Researcher: The target is a deacetylase sirtuin-type domain-containing protein from Lactobacillaceae.

Target sequence: MTNKAAKIAKQWLDDADAILVTASNVLSISEGLNLFANDKKLKEVLGDLVDKYHLPNFLTAFVFKYPNQLDYWRMVARVVEYYGNNYEISNYMQDIKKIIGNKSYFVWTSNIDHHFALAGLTNLFEIEGNWFEGVCSNHPAEHGVHYLASKLHEIYEKDQAGTLTEADIPKCDECGAPLALNMAGEDFQINQKQVQAFQDFIQKYEDKKWLYNFSC

Starting minibinder: MKKHTEEEIDEIVKFNLELAKNNGMDGILIYPFDDSIIQVVIIPKGLTHEELKKHFKKIKEIIKKIK

Computed backbone of the complex, before any changes:
């Protein structure tokens, strides 16, 4: 990299105290996940559910009001198996990790695919949640967040084997109510640990700006 | 105390937009968040410099509301 812009970029990265990665749907599309596409990938991942419910894309699949919980969790398990449990780190994600290097960093993202965490970038604020987390449908704020990766894989396998039953639906450990995915929507609960970690990161590098705003 | 001049920002933005255009790909852009933090973002091809400025202003605004 010998041009002027590349030298400036390297100087800025070398001199930076910390790196803030901000990411949205563009990264997901670059990694091959397009929630809005109606292409052969949709049918490949969701199979019979596409035809049964006339699903035009993955986004609609997640917001569609299914007549039963089994078909909802079949949809979730299929999507999360393909794009989550089977995630392989992309060239874009590898480049982001190289830019970060050993520097202090934080990720701020609206993406729900959990790919930053799967890539090992765990200083992370997922502002719209992620599809590996569930909350109680009755008491979403009170009964805690449930991590679902193993359960969703189990549901995927039973779905493929034709043995999935109502007993397999993810349920709240506190009250037995069905879980809802912890993604932006009706039951969404912002991850307070992620919020606090992000606030701590910003405050650490914001330094003394707050002192100038005091009225005296 | 200016660590990142407007001319340097314009140079980096122009380079990244041209690279994305020539390669037909989305780009990775570095951009100053403040004096200490460099922001890394994936940009869609076809964005203008003004659209990027609005985007970064909006991100700063959202982050201020968190604290």

Modeller: All structures and binding outcomes here are computed predictions, not measurements.

Researcher: The first step mutates the binder with Met25→Leu in a loop and Ile66→Val in helix 2. What happens?

Modeller: The predicted effect is negative, so the starting design remains the template, our best so far. Ile66 rests against target Phe125, Phe198 and Gln199, while Met25 only grazes target Tyr92. Valine may be too short for that aromatic patch, but the variant has no reliable pose and neither mutation is isolated.

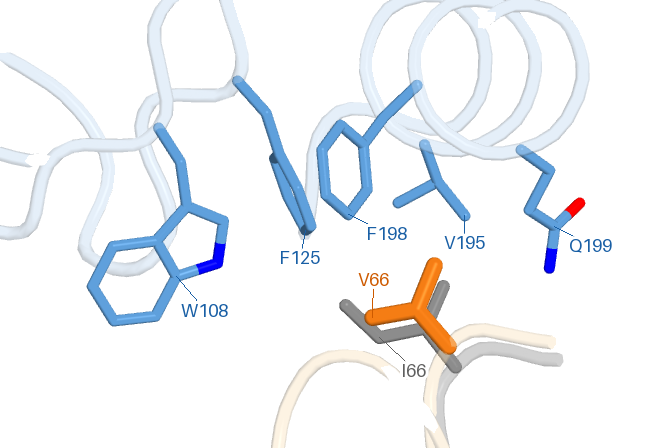
Ile66→Val, with the old side chain gray, the new one orange and target residues, including Phe125, Phe198 and Gln199, blue. Here and below, any dashes link polar atoms that lie close in one sampled model; only those that persist from model to model count as bonds in the text.

Researcher: What about Ile38→Val, in strand 2?

Modeller: It is predicted to impair binding. Ile38 pairs its backbone with target Ala18 and Leu20 and lays its side chain against target Trp12 and Ala16. The variant cannot be placed confidently, but losing a carbon plausibly loosens that packing.

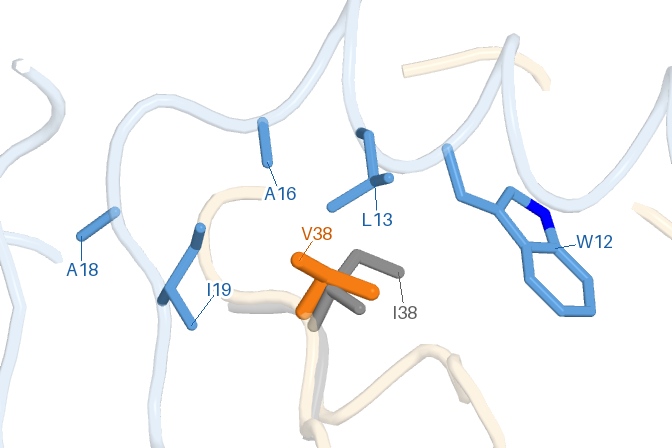
Ile38→Val beside target Trp12, Ala16 and Ala18.

Researcher: And Glu8→Asp, in helix 1?

Modeller: This variant is far superior by the score and becomes the template. Glu8 touches target Ile8 and Trp12, whereas Asp8 touches only Ile8. The shorter side chain may keep its charge away from the tryptophan, though the contacts alone hardly explain so large a gain.

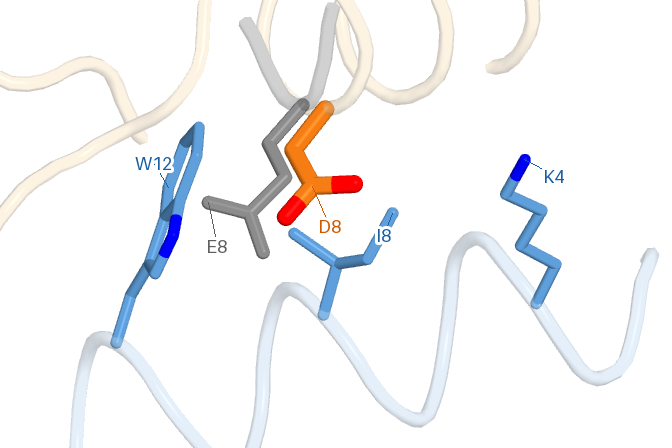
Glu8→Asp near target Lys4, Ile8 and Trp12.

Researcher: How do Ile12→Met in helix 1, Asp26→His in a loop and Ile63→Glu in helix 2 fare?

Modeller: Their predicted effect is strongly negative, with no dependable pose. In the template, Ile12 nestles among target Ala5, Ile8, Ala9 and Trp12, Asp26 hydrogen-bonds to target Ser30 and Tyr92, and Ile63 meets target Phe198 and Ile202. Burying glutamate against that last, oily pair is probably costly, but any of the three could contribute.

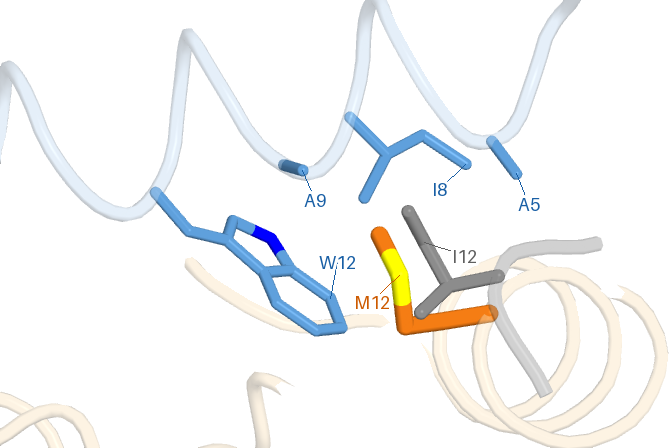
Ile12→Met among target Ala5, Ile8, Ala9 and Trp12.

Researcher: What of Phe15→Glu in helix 1, with Met25→Val and, in strand 2, Ile43→Val?

Modeller: That design is much less likely to bind, by the model. Met25 and Ile43 only brush the target, while Phe15 covers target Thr2 and Ala5. Trading the ring for a charge is my main suspect, although no trustworthy structure shows it.

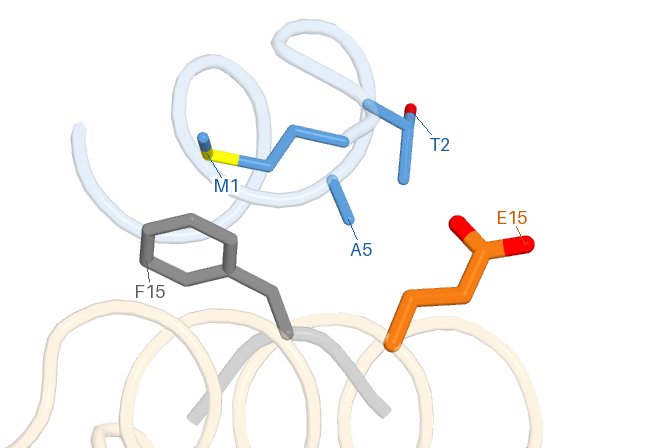
Phe15→Glu near target Met1, Thr2 and Ala5.

Researcher: Does Gln39→Val, in strand 2, change anything?

Modeller: It is predicted to impair binding severely. Gln39 both lies against target Thr22 and hydrogen-bonds to it. Valine generally suits strands, but its short side chain cannot make that bond, which may be why the model finds no convincing pose.

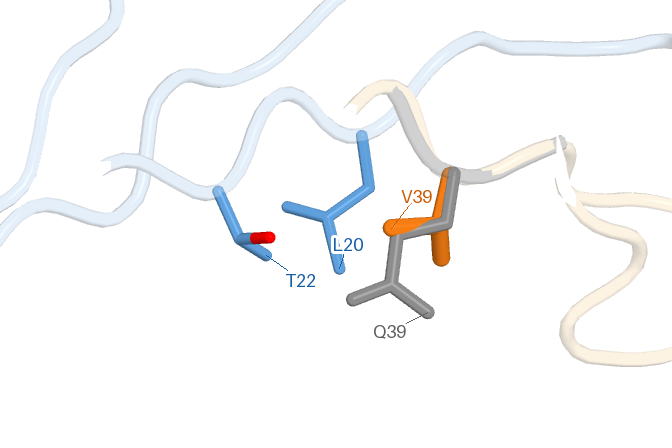
Gln39→Val opposite target Leu20 and Thr22.

Researcher: Suppose Gln39→Val comes with Phe15→Leu and, at the binder's tail, Lys67→Ser?

Modeller: The result is far inferior by the score, and its placement is uncertain. Lys67 has no lasting contact to lose, and leucine replaces the ring that covers target Thr2 and Ala5. Since Val39 does badly alone, we learn little about its companions.

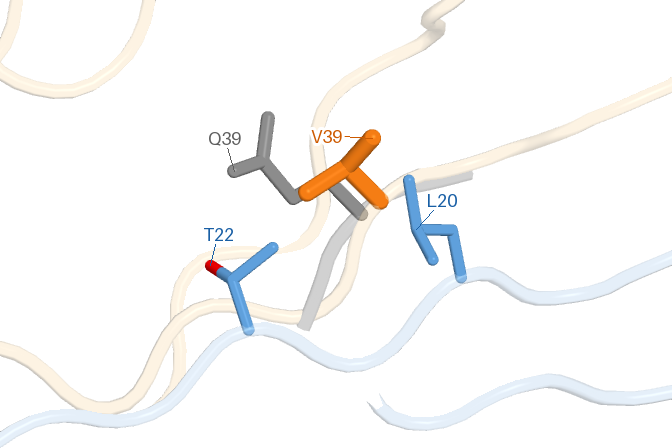
Gln39→Val with target Leu20 and Thr22.

Researcher: Next come Asp8→Trp, Ile37→Val in strand 2 and Pro44→Val in the following loop.

Modeller: The predicted effect is strongly negative. Ile37 fits among target Ala18, Leu20, Phe201 and Tyr205, while Asp8 touches target Ile8 and Pro44 touches target Val26. Val37 might underfill its site, or tryptophan might crowd the helices; without a credible pose, both are guesses.

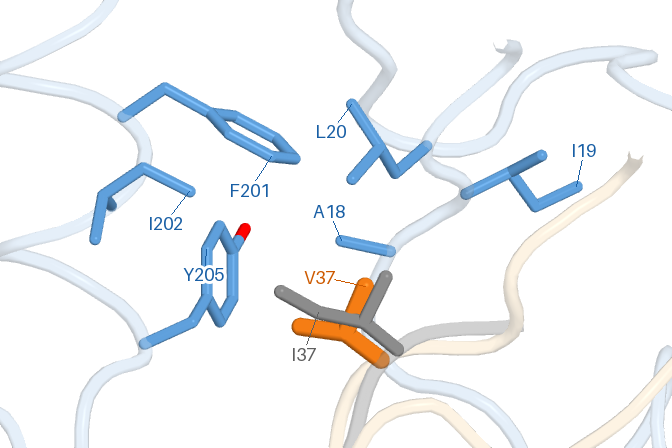
Ile37→Val among target Ala18, Leu20, Phe201 and Tyr205.

Researcher: And Asp8→Glu, Gln39→Val and Ile63→Leu together?

Modeller: By the model, this variant is far less likely to bind, and it has no well-defined pose. It undoes the favorable Asp8 and removes the side chain that bonds to target Thr22. Those changes could suffice, so whether Leu63 suits target Phe198 and Ile202 stays open.

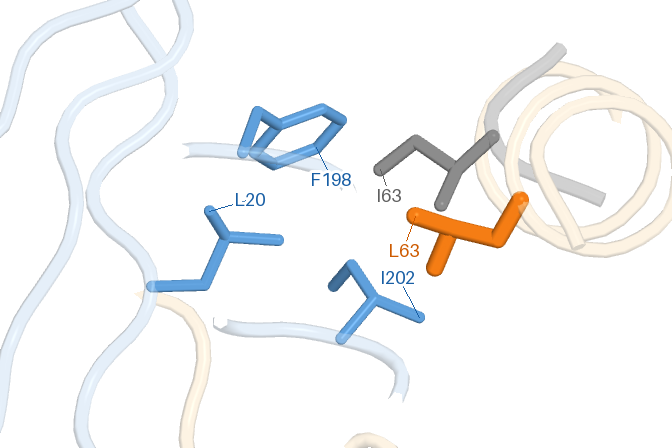
Ile63→Leu near target Leu20, Phe198 and Ile202.

Researcher: What follows from Met25→Ser, Ile42→Asn in strand 2 and Lys67→Arg?

Modeller: They are predicted to impair binding. Ile42 contacts target Val26, Leu27 and Ile96; asparagine loses Ile96 and hydrogen-bonds to target Ser30. Ser25 makes no stable contact, Arg67 adds a backbone hydrogen bond to target Gln199, and binder Asp26 loses its own to target Tyr92. The new polar contacts apparently fail to repay the losses.

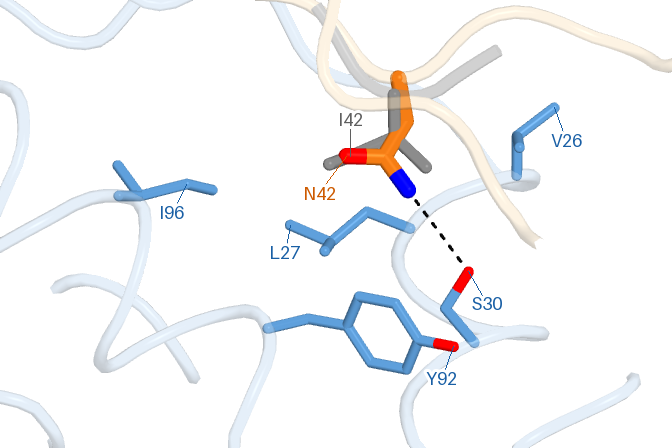
Ile42→Asn beside target Val26, Leu27, Ser30 and Ile96.

Researcher: How about Asp26→Pro, Val41→Asp in strand 2 and Ile66→Trp?

Modeller: The predicted effect is positive, and all three enter the template. Trp66 keeps the contacts with target Phe125, Phe198 and Gln199 and also reaches Ile190 and Val195. Asp41 hydrogen-bonds to target Thr22, which valine scarcely reaches. Pro26 gives up the bond to target Ser30 but retains the backbone bond to Tyr92. Fuller hydrophobic packing and the added bond may both help, though their shares cannot be separated.

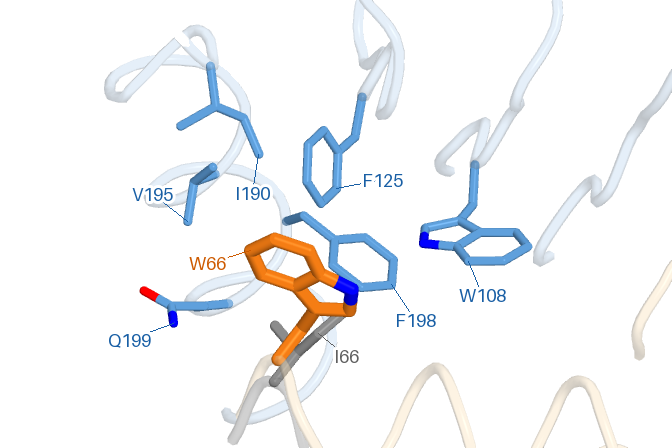
Ile66→Trp among target Phe125, Ile190, Val195 and Phe198.

Researcher: What does Phe15→Ile do alone?

Modeller: It is predicted to impair binding greatly. Here Phe15 touches only target Ala5, and isoleucine adds Ile8 and Trp12. However, binder His4 and Ile9 lose target Trp12, and binder Asp8 loses target Ile8. Helix 1 seems to settle differently, gaining local contacts at the expense of those near the binder's beginning.

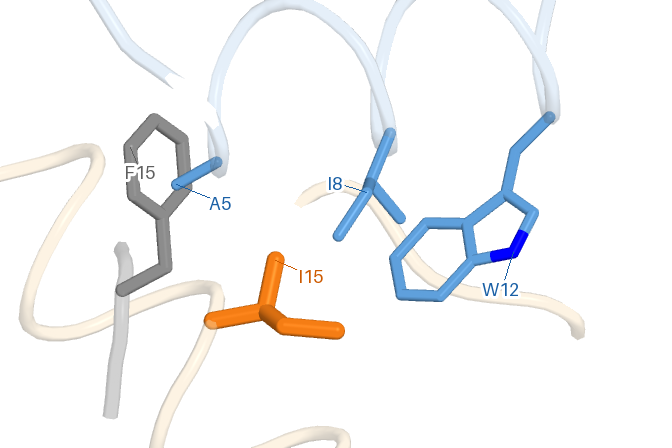
Phe15→Ile near target Ala5, Ile8 and Trp12, with the old binder laid onto the new pose.

Researcher: And Ile30→Tyr in strand 1, with Ile59→Ala in helix 2?

Modeller: That pair is far inferior by the score. Tyr30 keeps target Ala9 and Leu13 but exchanges Trp12 for Ile99, while Ala59 loses isoleucine's contact with target Thr22. A bulky, polar-tipped ring may fit poorly, alanine may leave a gap, or both.

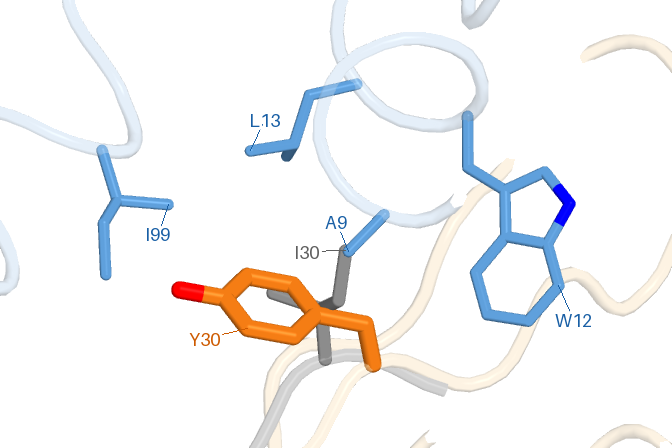
Ile30→Tyr among target Ala9, Trp12, Leu13 and Ile99.

Researcher: What about two loop mutations, Asp34→Ser and Lys67→Tyr?

Modeller: They are predicted to improve binding, and both join the template. Asp34 hardly contacts the target, whereas Ser34 hydrogen-bonds to target Glu206. Tyr67 stays against target Ile202 but forfeits lysine's salt bridge to Glu206. Replacing an acid near that glutamate with a hydrogen-bond donor could outweigh the loss, but neither mutation appears alone.

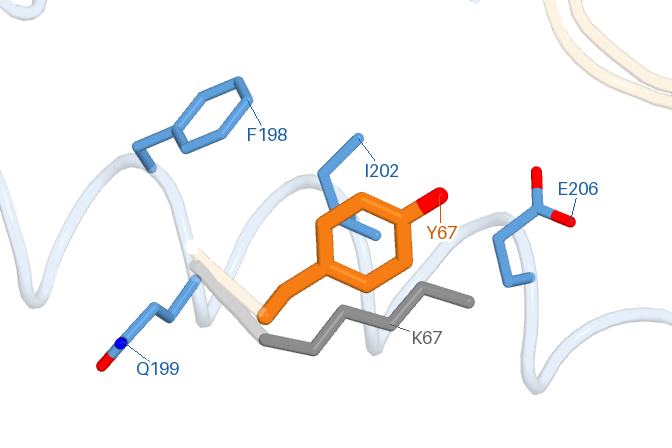
Lys67→Tyr beside target Ile202 and Glu206.

Researcher: What if helix 1 swaps two residues, through Ile12→Phe and Phe15→Ile?

Modeller: The design becomes much less likely to bind, by the model. Ile12 spans target Ala5, Ile8, Ala9 and Trp12, but Phe12 retains only Trp12. Ile15 trades target Thr2 for Ile8, and binder Asp8, Ile9 and Glu11 also lose contacts. The helices appear to mesh by shape, so equal hydrophobicity is not enough.

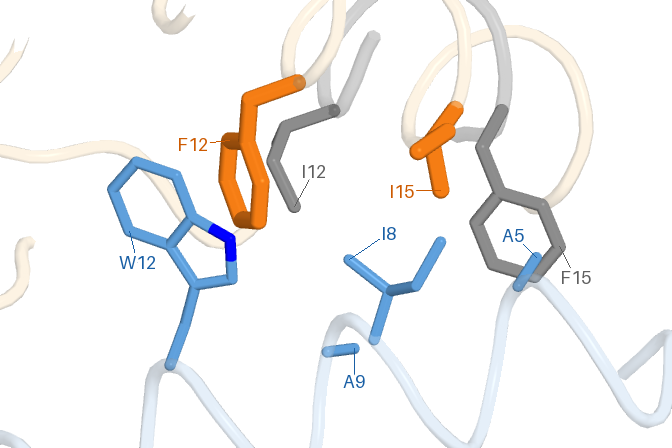
Ile12→Phe and Phe15→Ile against target Ala5, Ile8, Ala9 and Trp12, with the old binder overlaid on the new pose.

Researcher: And Phe15→Ile by itself on this template?

Modeller: Its predicted effect is again strongly negative. Ile15 leaves target Thr2 and picks up Ile8 and Trp12, while binder His4, Asp8 and Ile9 lose their hold on those same two residues. The repetition suggests that phenylalanine helps keep helix 1 seated.

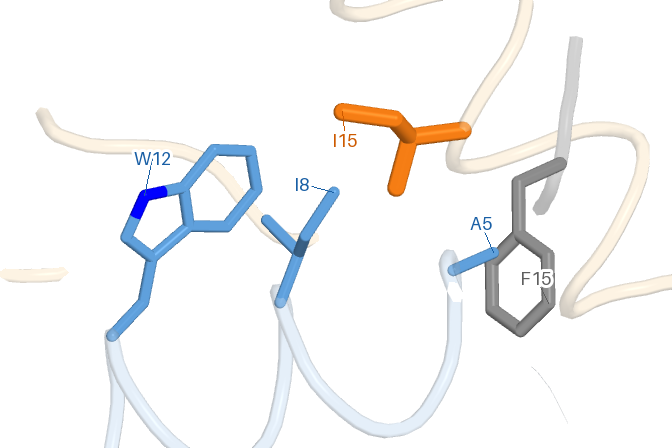
Phe15→Ile beside target Ala5, Ile8 and Trp12, with the old binder superimposed on the new pose.

Researcher: How do Pro26→Asp, Ile38→Ala and Tyr67→Ser fare?

Modeller: The combination is far inferior by the score. Asp26 regains the bond to target Ser30, and Ser67 still touches target Ile202. Ala38 preserves the backbone pairing but loses the packing against target Trp12, Ala16 and Ile19. That loss is the likeliest cause, given the earlier valine result, although binder Ser34 also loses its bond to target Glu206.

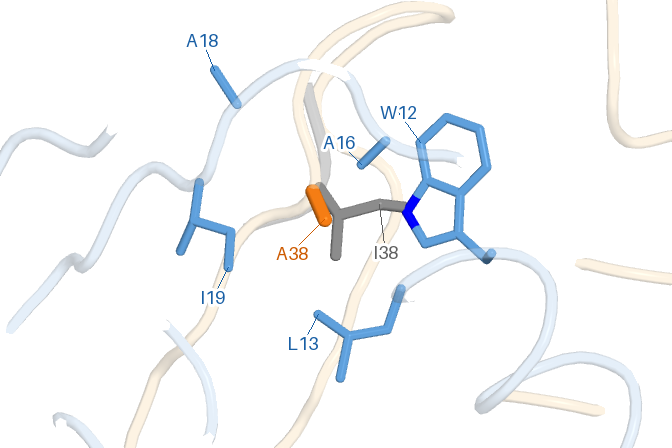
Ile38→Ala near target Trp12, Ala16 and Ile19.

Researcher: And Phe15→Ile with Ile59→Arg?

Modeller: The predicted effect is negative, so the template stands. Ile15 brings the same losses at binder His4, Asp8 and Ile9, and position 59 moves from target Thr22 to Trp108. The penalty is smaller than with Ile15 alone, so arginine may compensate partly by lying against the aromatic ring. Its effect alongside Phe15 is unknown.

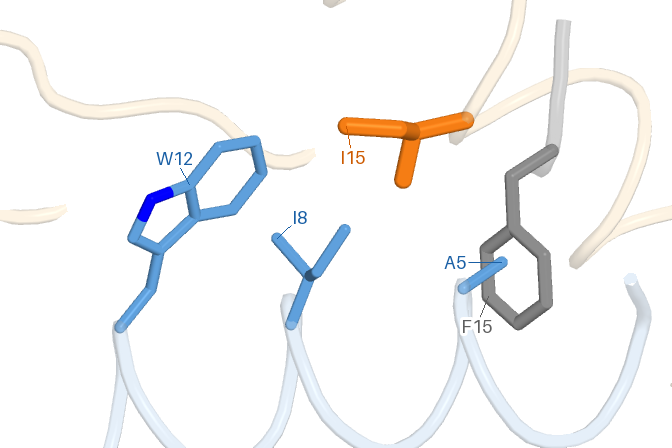
Phe15→Ile with target Ala5, Ile8 and Trp12, the old binder laid onto the new pose.

Researcher: Which design is best overall?

Modeller: The one carrying Glu8→Asp, Asp26→Pro, Asp34→Ser, Val41→Asp, Ile66→Trp and Lys67→Tyr, which is far superior to the start by the score and has a confidently predicted interface.

Its sequence: MKKHTEEDIDEIVKFNLELAKNNGMPGILIYPFSDSIIQVDIIPKGLTHEELKKHFKKIKEIIKKWY

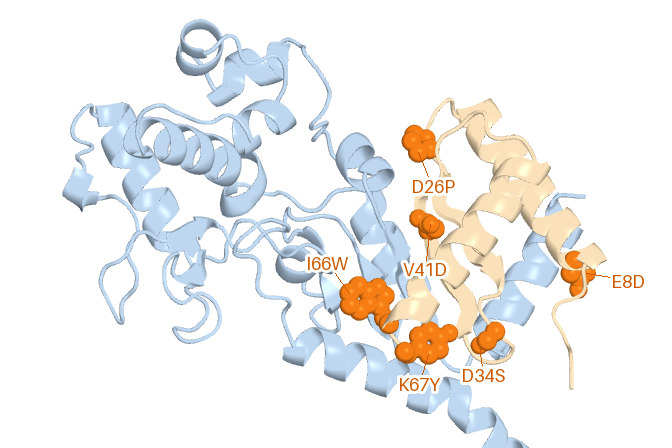
The whole final complex, with the target pale blue, the binder pale orange and side chains that differ from the start as orange spheres.

Researcher: What does this target want from a binder?

Modeller: The predictions favor a binder strand whose backbone, at Ser36, Ile38 and Val40, pairs with the target between Asp17 and Thr22. Hydrophobic side chains at binder positions 30, 37, 38 and 42 pack around that pairing, with the most direct evidence for isoleucine at 38. Target Thr22 appears to prefer polar partners, supplied by Gln39 and Asp41.

Against the target's first helix, they favor a short Asp8, with Ile12 and an aromatic Phe15. Toward the binder's other end, Ile63, a large Trp66 and Tyr67 cover the hydrophobic surface around target Phe125, Phe198 and Ile202, while Ser34 bonds to target Glu206. Pro26, Ser34, Asp41, Trp66 and Tyr67 are supported only in combinations.

The predictions argue against shortening Ile38, putting valine at 39 or isoleucine at 15 and, less certainly, making positions 42 or 63 polar. They also caution against gaining contacts at one residue when its neighbors lose theirs.